Engineer: What surface of the target, ferredoxin, does this antibody Fv cover?

Analyst: A cysteine-bearing loop, an acidic helix with the loop after it, and the C-terminus. The structures are modeled, so every binding effect is a prediction too.

Engineer: The target is: MPKVTFLIDNKTAEAQDGELLREVCQKNDFTLPFGCENGLCGTCLVAIKSGAEHLSPKTDQEKETLDVLMAYEDQRLACQCRVRGGDVTFDLE

The starting design, our first baseline, is: VH: EVQLVQSGAEVKKPGESLKISCKGSGYTLTNIKVGWVRQMPGKGLEWMGIIKIGRSKIRYSPSFQGQVTISADKSISTAYLQWSSLKASDTAMYYCARSRSGRTPLEFWGQGTLVTVSS VL: DIVMTQSPDSLAVSLGERATINCKSSQSVMLSLNGVNVLAWYQQKPGQPPKLLIYWATIRASGVPDRFSGSGSGTDFTLTISSLQAEDVAVYYCQQQYSSPRTFGQGTKVEIK

In silico complex, binder last:
């Protein structure tokens, strides 16, 4: 089972393979806000500290939103990520 | 409650330097972007540029690239707008503004800093 | 840069009548994958900072009266004040946030006729 760690909460939770990162965060009460949940508003912007290869690839819409957000290279929209094949650690930035 | 508080009005002479500030409060400090907007007397709003506080990523409007310096101090939640040599044409009201998130609007605005540059 | 052009430059409207302000972008500000238009409207009264009215072309910001509405798509957008009130005398600006640099329209001054 993939393990998902959010550094700001110092919390780790197990995820089902292919599970939306948003659902993992919400089910385990991670302190990460979500807004539109469609990759538009950027409220769920996070920095992937390790395990980026275990997240679903960026869609074109996520890429467009990340550019507008001036996102750092290691940042993703959590609402657009699925966890598969391994552990992920992330922080707010 | 989110607040943006700008430094006070400035009266300067051409050639002088100036650094004005925009201090934020009432929100988390992560992923914060602060934009700067100029309004010349009797004129419209002009986008100057934006800084992402934290790892200090900056984007300037082309017409302001090289004309001003945008910077920030994350430790005190403050963004800055700076001139190395003021011109009379820099006389304007300067606003800082913050988007709540990336593609969302400029929801929070500072009160403005009037900069007057005259001989 | 995306150029935002407003029309008219000024508008005089009788109290209680409809005011219509147009904003045209030099290229589409619509996100291709979901059709969202990344455009905002601001109101600025004399001596005050701008105030957000509408974002994403159609969504009213919190506390904005329902007489304000936004419409349009792609490159053509409209702000409508359905029944002008005395307190609505201001300059109105559109702004795109689709691409950097974010750019404003030149403004439309609304006055009581």
């Amino acid at each position: 089972m993939p393990k998902v760690t959010f550094l700001i909460d110092n919390k780790t939770a197990e995820a089902q393979d292919g599970e939306l990162l948003r659902e993992v965060c919400q089910k385990n009460d991670f302190t990460l806000p979500f807004g539109c949940e469609n990759g538009l508003c950027g409220t769920c912007l996070v920095a992937i500290k390790s395990g980026a290869e275990h997240l679903s690839p960026k869609t074109d819409q996520e890429k467009e939103t990340l550019d507008v957000l001036m996102a750092y290279e290691d940042q993703r929209l959590a609402c657009q990520c699925r966890v598969r094949g391994g552990d992920v650690t992330f922080d707010l930035e | 409650e989110v607040q943006l508080v700008q430094s006070g009005a400035e009266v300067k002479k051409p050639g002088e330097s100036l650094k004005i500030s925009c201090k934020g409060s009432g929100y988390t400090l992560t992923n914060i972007k602060v934009g700067w907007v100029r309004q010349m007397p009797g004129k419209g709003l002009e986008w100057m540029g934006i800084i992402k506080i934290g790892r200090s990523k900056i984007r300037y409007s082309p017409s302001f690239q090289g004309q001003v310096t945008i910077s920030a101090d994350k430790s005190i939640s403050t963004a800055y707008l700076q001139w190395s040599s003021l011109k009379a044409s820099d006389t304007a009201m300067y606003y800082c503004a913050r988007s709540r998130s990336g593609r969302t609007p400029l929801e929070f605005w500072g009160q403005g800093t009037l900069v007057t540059v005259s001989s | 840069d995306i150029v935002m052009t407003q029309s008219p430059d000024s508008l005089a409207v009788s109290l209680g009548e409809r005011a219509t302000i147009n904003c045209k972008s030099s290229q589409s500000v619509m996100l291709s994958l979901n059709g969202v238009n990344v455009l905002a409207w601001y109101q600025q009264k004399p001596g005050q900072p701008p105030k957000l009215l509408i974002y994403w072309a159609t969504i009213r910001a919190s506390g904005v009266p329902d007489r304000f509405s936004g419409s349009g798509s792609g490159t053509d957008f409209t702000l409508t004040i359905s029944s002008l009130q005395a307190e609505d005398v201001a300059v109105y600006y559109c702004q795109q946030q689709y691409s950097s640099p974010r750019t404003f329209g030149q403004g439309t001054k609304v006055e009581i006729k």

Numbering is sequential along each chain; binder residues carry VH or VL, and unprefixed ones are the target's. What does VH R55I do to complex formation?

Analyst: It is predicted to be disfavoured. VH R55 lies against Y72, hydrogen-bonds to its backbone and forms a salt bridge with D74. Isoleucine cannot pair with that acid, which may explain why the variant has no reliable placement.

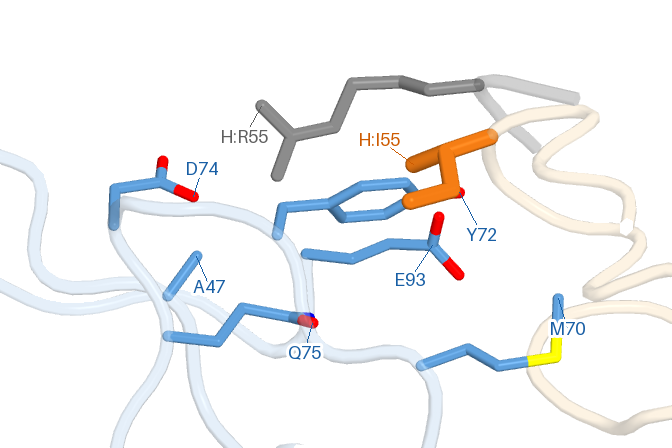
VH R55I overlaid on the baseline pose near Y72 and D74, with the old side chain gray, the new orange and target residues blue. The close-ups each come from a single predicted structure, whose polar contacts are dashed; the text counts only contacts that most of the models share.

Engineer: How would you describe the impact of VH I53N, VH S56N and VL S32Y on binding?

Analyst: Negative, most likely. Both VH residues only graze Y72, and VL S32 has no lasting contact. The variant's binding mode is uncertain, and those sparse contacts don't say why.

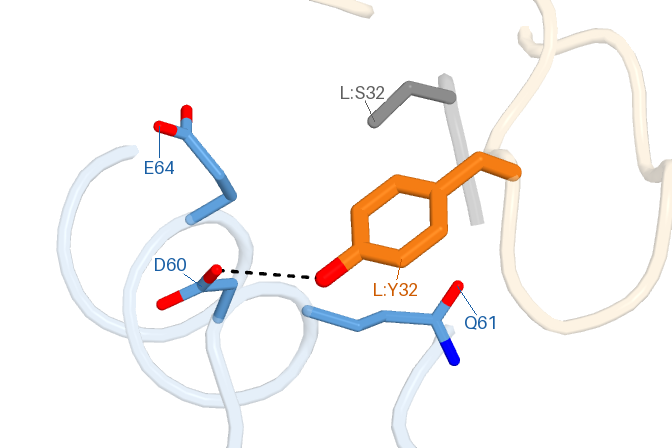
VL S32Y near D60, Q61 and E64.

Engineer: True or false: with VH K52F, R55Y and K57F, binding is less tight than the baseline's.

Analyst: True, as predicted. In CDR-H2, both lysines lie along M70 and Y72. VH K52 hydrogen-bonds to Q75 and the M70 backbone, VH K57 to the A71 backbone. Phenylalanine cannot donate those bonds, and tyrosine lacks the charge for D74. No clear pose emerges, though the blame cannot be divided.

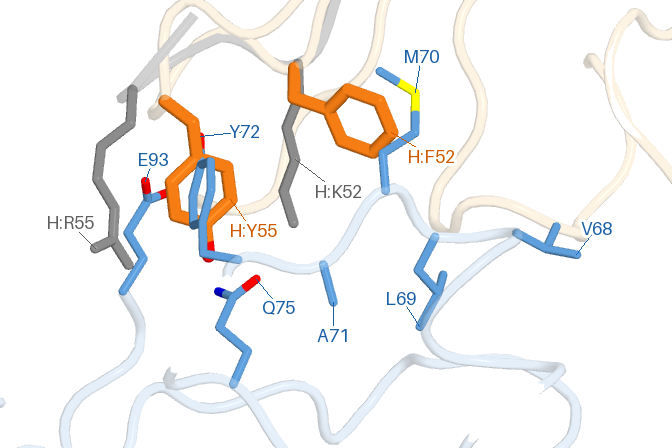
VH R55Y and K52F overlaid on the baseline pose near M70, Y72 and Q75.

Engineer: Can I order VH L29I with VH R55Q without worrying about losing binding?

Analyst: No, binding is predicted to drop, and the pose is unresolved. VH L29 only brushes E93. Glutamine is polar but neutral, so losing the D74 salt bridge is a plausible, unisolated cause.

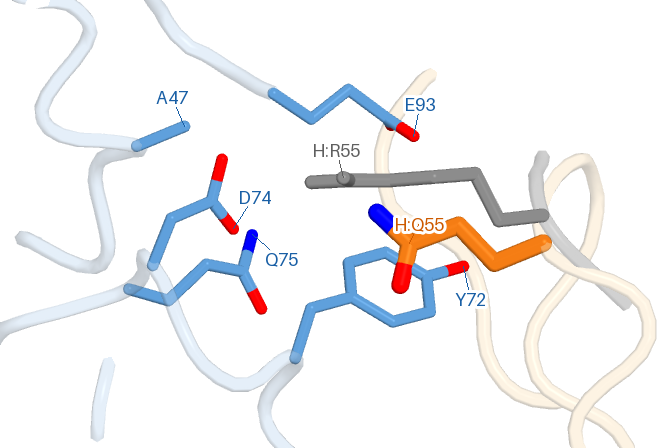
VH R55Q overlaid on the baseline pose near Y72 and D74.

Engineer: Predict the effect of VH I53L and S101N on complex formation.

Analyst: It should be essentially unaffected. VH 53 gives up a faint touch on Y72, and VH 101 skims C41 and T43 either way. VH N31 loses its bond to the L92 backbone, apparently at little cost.

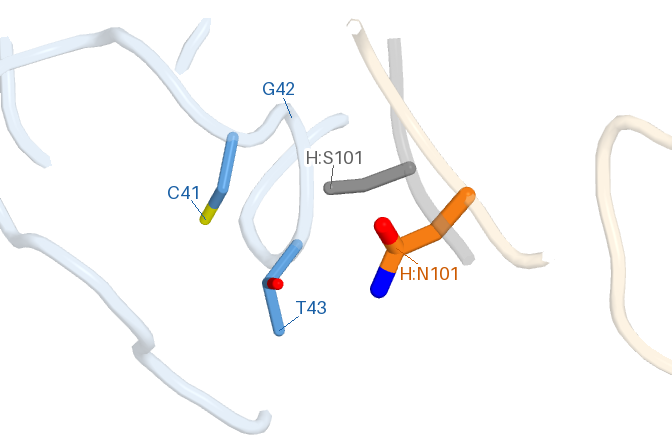
VH S101N near C41, G42 and T43.

Engineer: What is the impact of VH S56T with VL N34R?

Analyst: Most likely negative, with no dependable pose. VH S56 is marginal to Y72, while VL N34 rests on L40. A long, charged arginine may suit that leucine poorly, but it isn't tried alone.

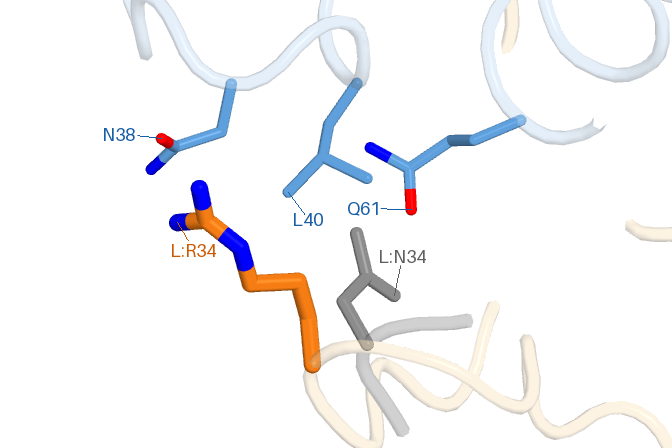
VL N34R overlaid on the baseline pose near N38, L40 and Q61.

Engineer: True or false: VL Q97T binds less tightly than the baseline.

Analyst: True, in the prediction. This CDR-L3 glutamine hardly reaches V68, yet with threonine the placement becomes doubtful. Target contacts don't explain it.

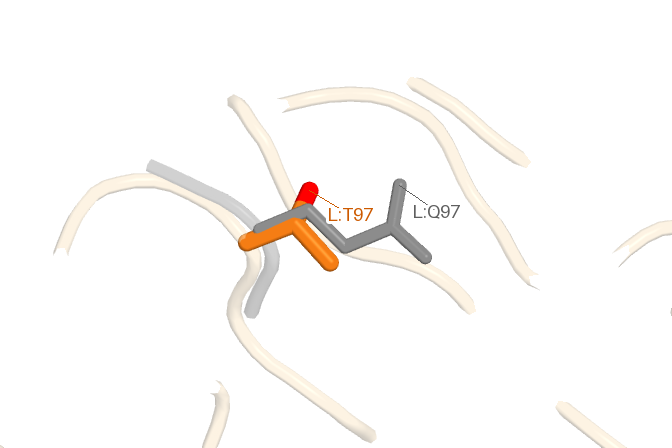
VL Q97T overlaid on the baseline pose, with no target residue close enough to draw.

Engineer: Can I order VH R55L, VH R59H and VL V36M without losing binding?

Analyst: No, expect a drop. VH R59 forms a salt bridge with D67 and leans on M70, while VL V36 sits against L40. Leucine and mostly neutral histidine would forfeit the charge pairing with D74 and D67, perhaps why no pose settles.

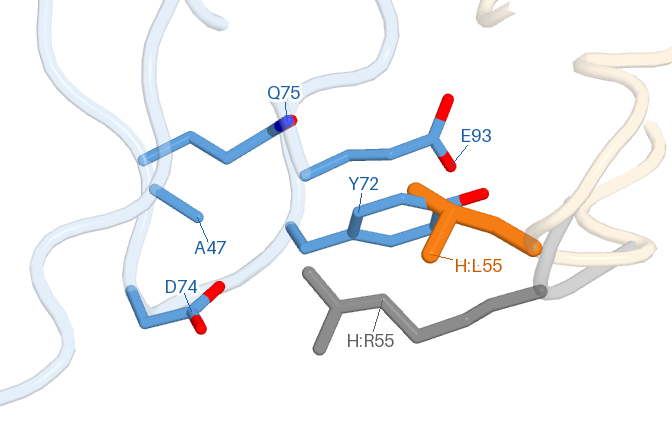
VH R55L overlaid on the baseline pose near Y72 and D74.

Engineer: And complex formation with VH R55M alone?

Analyst: Predicted to be disfavoured, again without a trustworthy pose. Methionine is long and flexible enough to cover Y72, but uncharged. Together with the isoleucine result, that suggests pairing with D74 matters, despite the like charge of nearby K49.

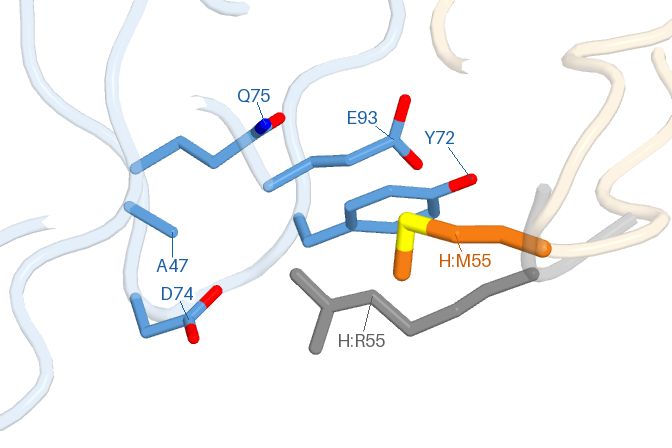
VH R55M overlaid on the baseline pose near Y72 and D74.

Engineer: How do VH G54V and VL W56V affect binding?

Analyst: Negatively, most likely, leaving the pose uncertain. VH G54 grazes Y72 and E93, and VL W56 covers L40 and C41. Valine could crowd the first site or leave the second underfilled.

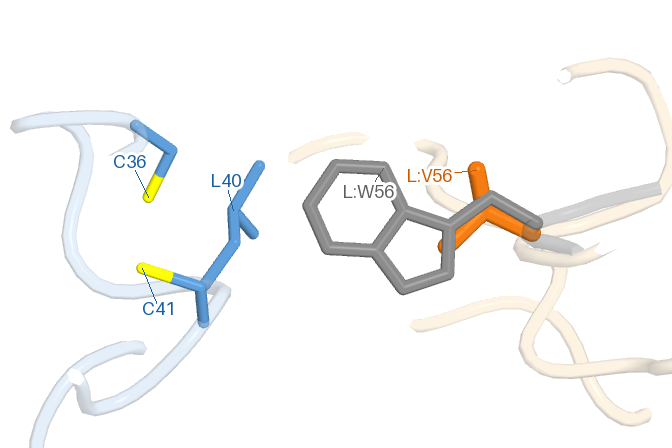
VL W56V overlaid on the baseline pose near C36, L40 and C41.

Engineer: True or false: VL V38L binds less tightly than the baseline.

Analyst: False; it is predicted to bind far more tightly, and becomes the baseline. Valine has no steady contact, whereas the longer leucine reaches V68, a hydrophobic match. Elsewhere in CDR-L1, VL L31 meets E64 and VL S32 hydrogen-bonds to it. VH G102 loses its backbone bond to C41, and VH R103 lets go of L40 and T65, so a better grip on the helix seems to outweigh those losses.

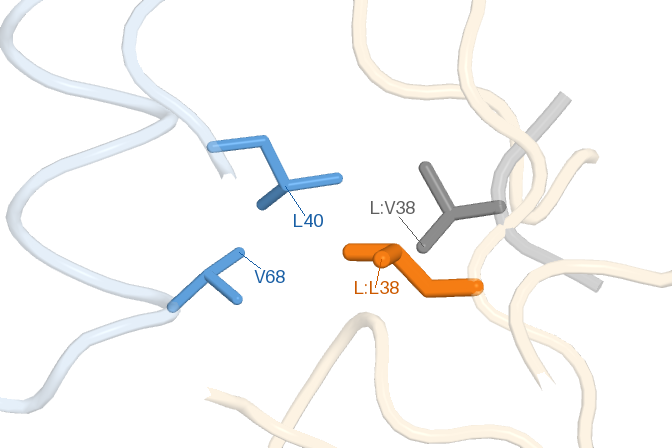
VL V38L near L40 and V68.

Engineer: Can I order VH K52G, VH K57S and VL L33I without worrying?

Analyst: No, predicted binding falls sharply, with no convincing pose. Glycine and serine probably cannot match the lysines' reach to Q75 and the M70 to Y72 stretch. VL L33, which contacts Q61 and Q80, may contribute too.

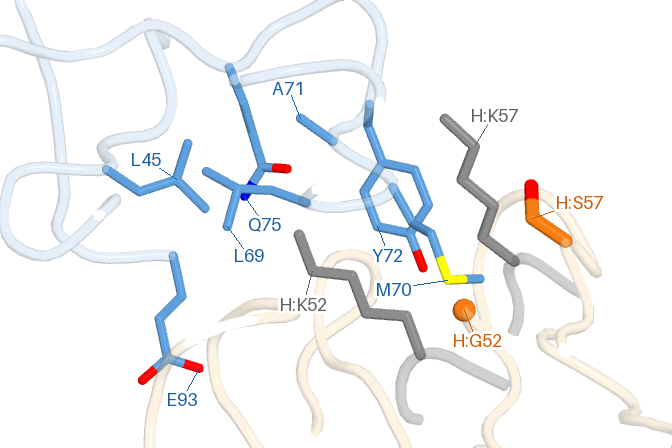
VH K52G and K57S near M70, A71, Y72 and Q75.

Engineer: What do VH K52P, VL L38E and VL Y98T do to complex formation?

Analyst: It is predicted to be strongly disfavoured, and the placement is unclear. Proline lacks the hydrogen-bonding amine of VH K52, glutamate puts charge against hydrophobic V68, and VL Y98, which bonds to E64, is shortened. Their shares can't be separated.

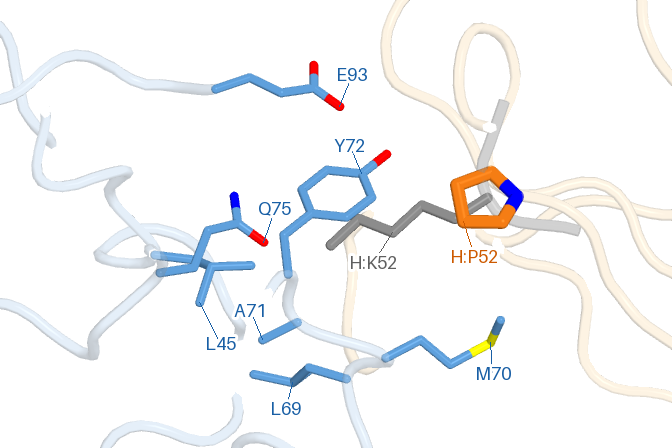
VH K52P overlaid on the baseline pose near M70, Y72 and Q75.

Engineer: What is the impact of VH K33L, R103Q and P105E?

Analyst: Positive, most likely, and all three join the baseline. Leucine keeps the lysine's contact with M70, without a charge beside that nonpolar side chain. Glutamine hydrogen-bonds to T43, where arginine was only skimming C41. VH 105 has no stable contact either way. VH T104 also gains V68, while VL W56 slips off L40. No single replacement can take the credit.

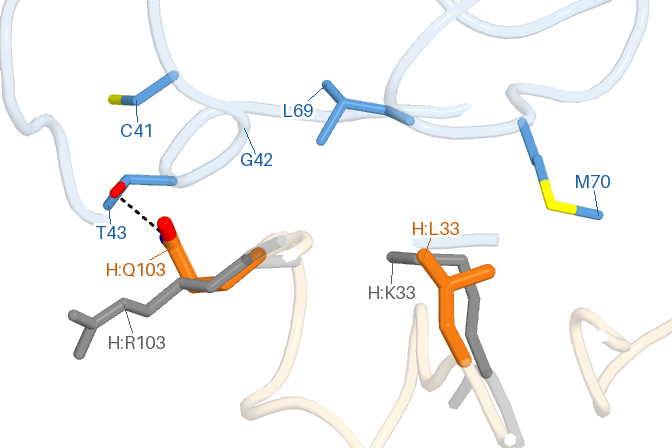
VH R103Q and K33L near C41, T43 and M70.

Engineer: True or false: VL S32R binds less tightly than the baseline.

Analyst: False; predicted binding is roughly equal, so serine stays. Arginine keeps the backbone bond to E64 but loses serine's side-chain bonds to Q61 and E64, and forms no salt bridge itself. Gains elsewhere, including VH K74 pairing with E93, may compensate.

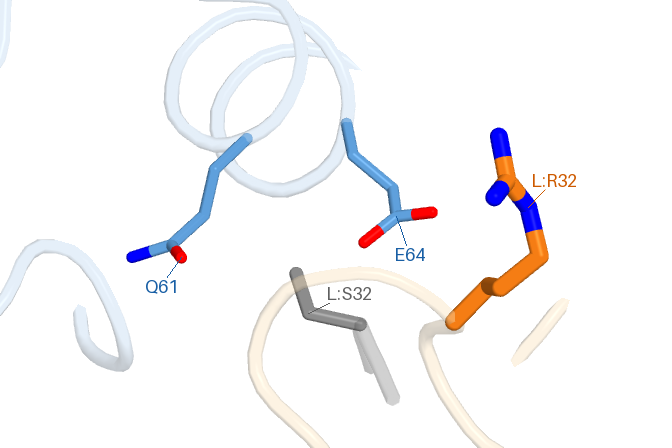
VL S32R near Q61 and E64.

Engineer: Can I order VH G54A with VH Q103N without losing binding?

Analyst: Yes, predicted binding holds steady, and the baseline stands. Alanine keeps the backbone bond to Y72 and adds contact with Y72 and E93. The shorter asparagine loses the T43 bond. The effects may cancel.

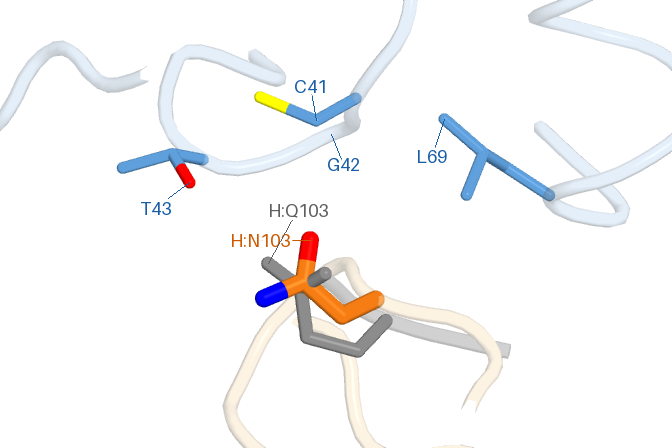
VH Q103N near C41, G42, T43 and L69.

Engineer: Predict complex formation with VH I53P and VL Y98P.

Analyst: It is predicted to be favoured, and both are kept. VH 53 still only grazes Y72, while VL 98 trades its E64 bond for a faint touch on V68. Elsewhere, the VH K52 backbone bonds to Y72, VL L31 moves from L40 to V68, and VL L33 reaches D60. The prolines may shape their loops helpfully, since their own contacts don't explain the gain.

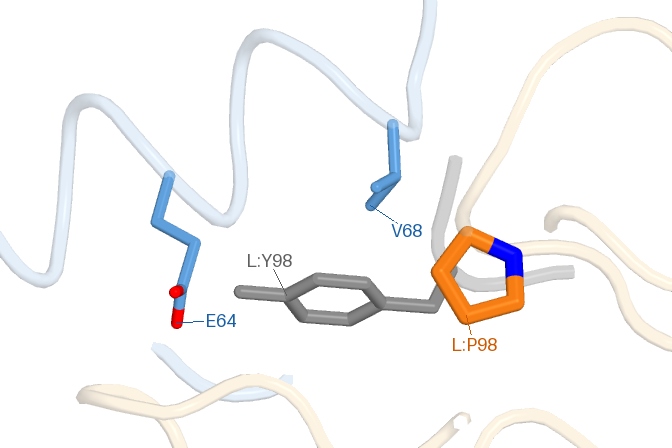
VL Y98P near E64 and V68.

Engineer: Which design is best overall?

Analyst: That one, with a confidently modeled interface and far better predicted binding than the start. It carries VH K33L, I53P, R103Q and P105E, plus VL V38L and Y98P: VH: EVQLVQSGAEVKKPGESLKISCKGSGYTLTNILVGWVRQMPGKGLEWMGIIKPGRSKIRYSPSFQGQVTISADKSISTAYLQWSSLKASDTAMYYCARSRSGQTELEFWGQGTLVTVSS VL: DIVMTQSPDSLAVSLGERATINCKSSQSVMLSLNGVNLLAWYQQKPGQPPKLLIYWATIRASGVPDRFSGSGSGTDFTLTISSLQAEDVAVYYCQQQPSSPRTFGQGTKVEIK

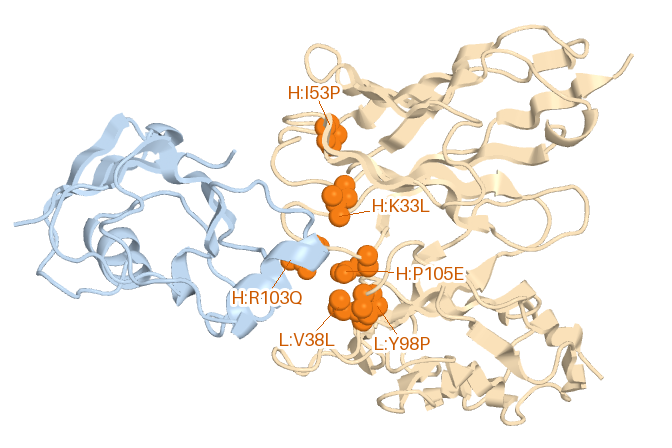
The final complex, target pale blue and binder pale orange, with side chains that differ from the start as orange spheres.

Engineer: What does this target want from a binder?

Analyst: The predictions favour long, positive side chains in CDR-H2: VH R55 for D74, VH R59 for D67, and VH K52 and K57 along M70 to Y72. They favour hydrophobic cover too: VL L38 on V68, the clearest single gain, VH L33 and I50 on M70, and VL V36 and W56 around L40 and C41. Neutral polar groups complete the modeled interface, with VH N31 at Q75 and the C-terminus, VH Q103 at T43, and VL S32 at E64.

Avoid uncharged replacements at VH 55, and threonine at VL 97. On weaker evidence, from combined replacements, avoid removing the CDR-H2 lysines, shrinking VL W56 or putting charge at VL 38.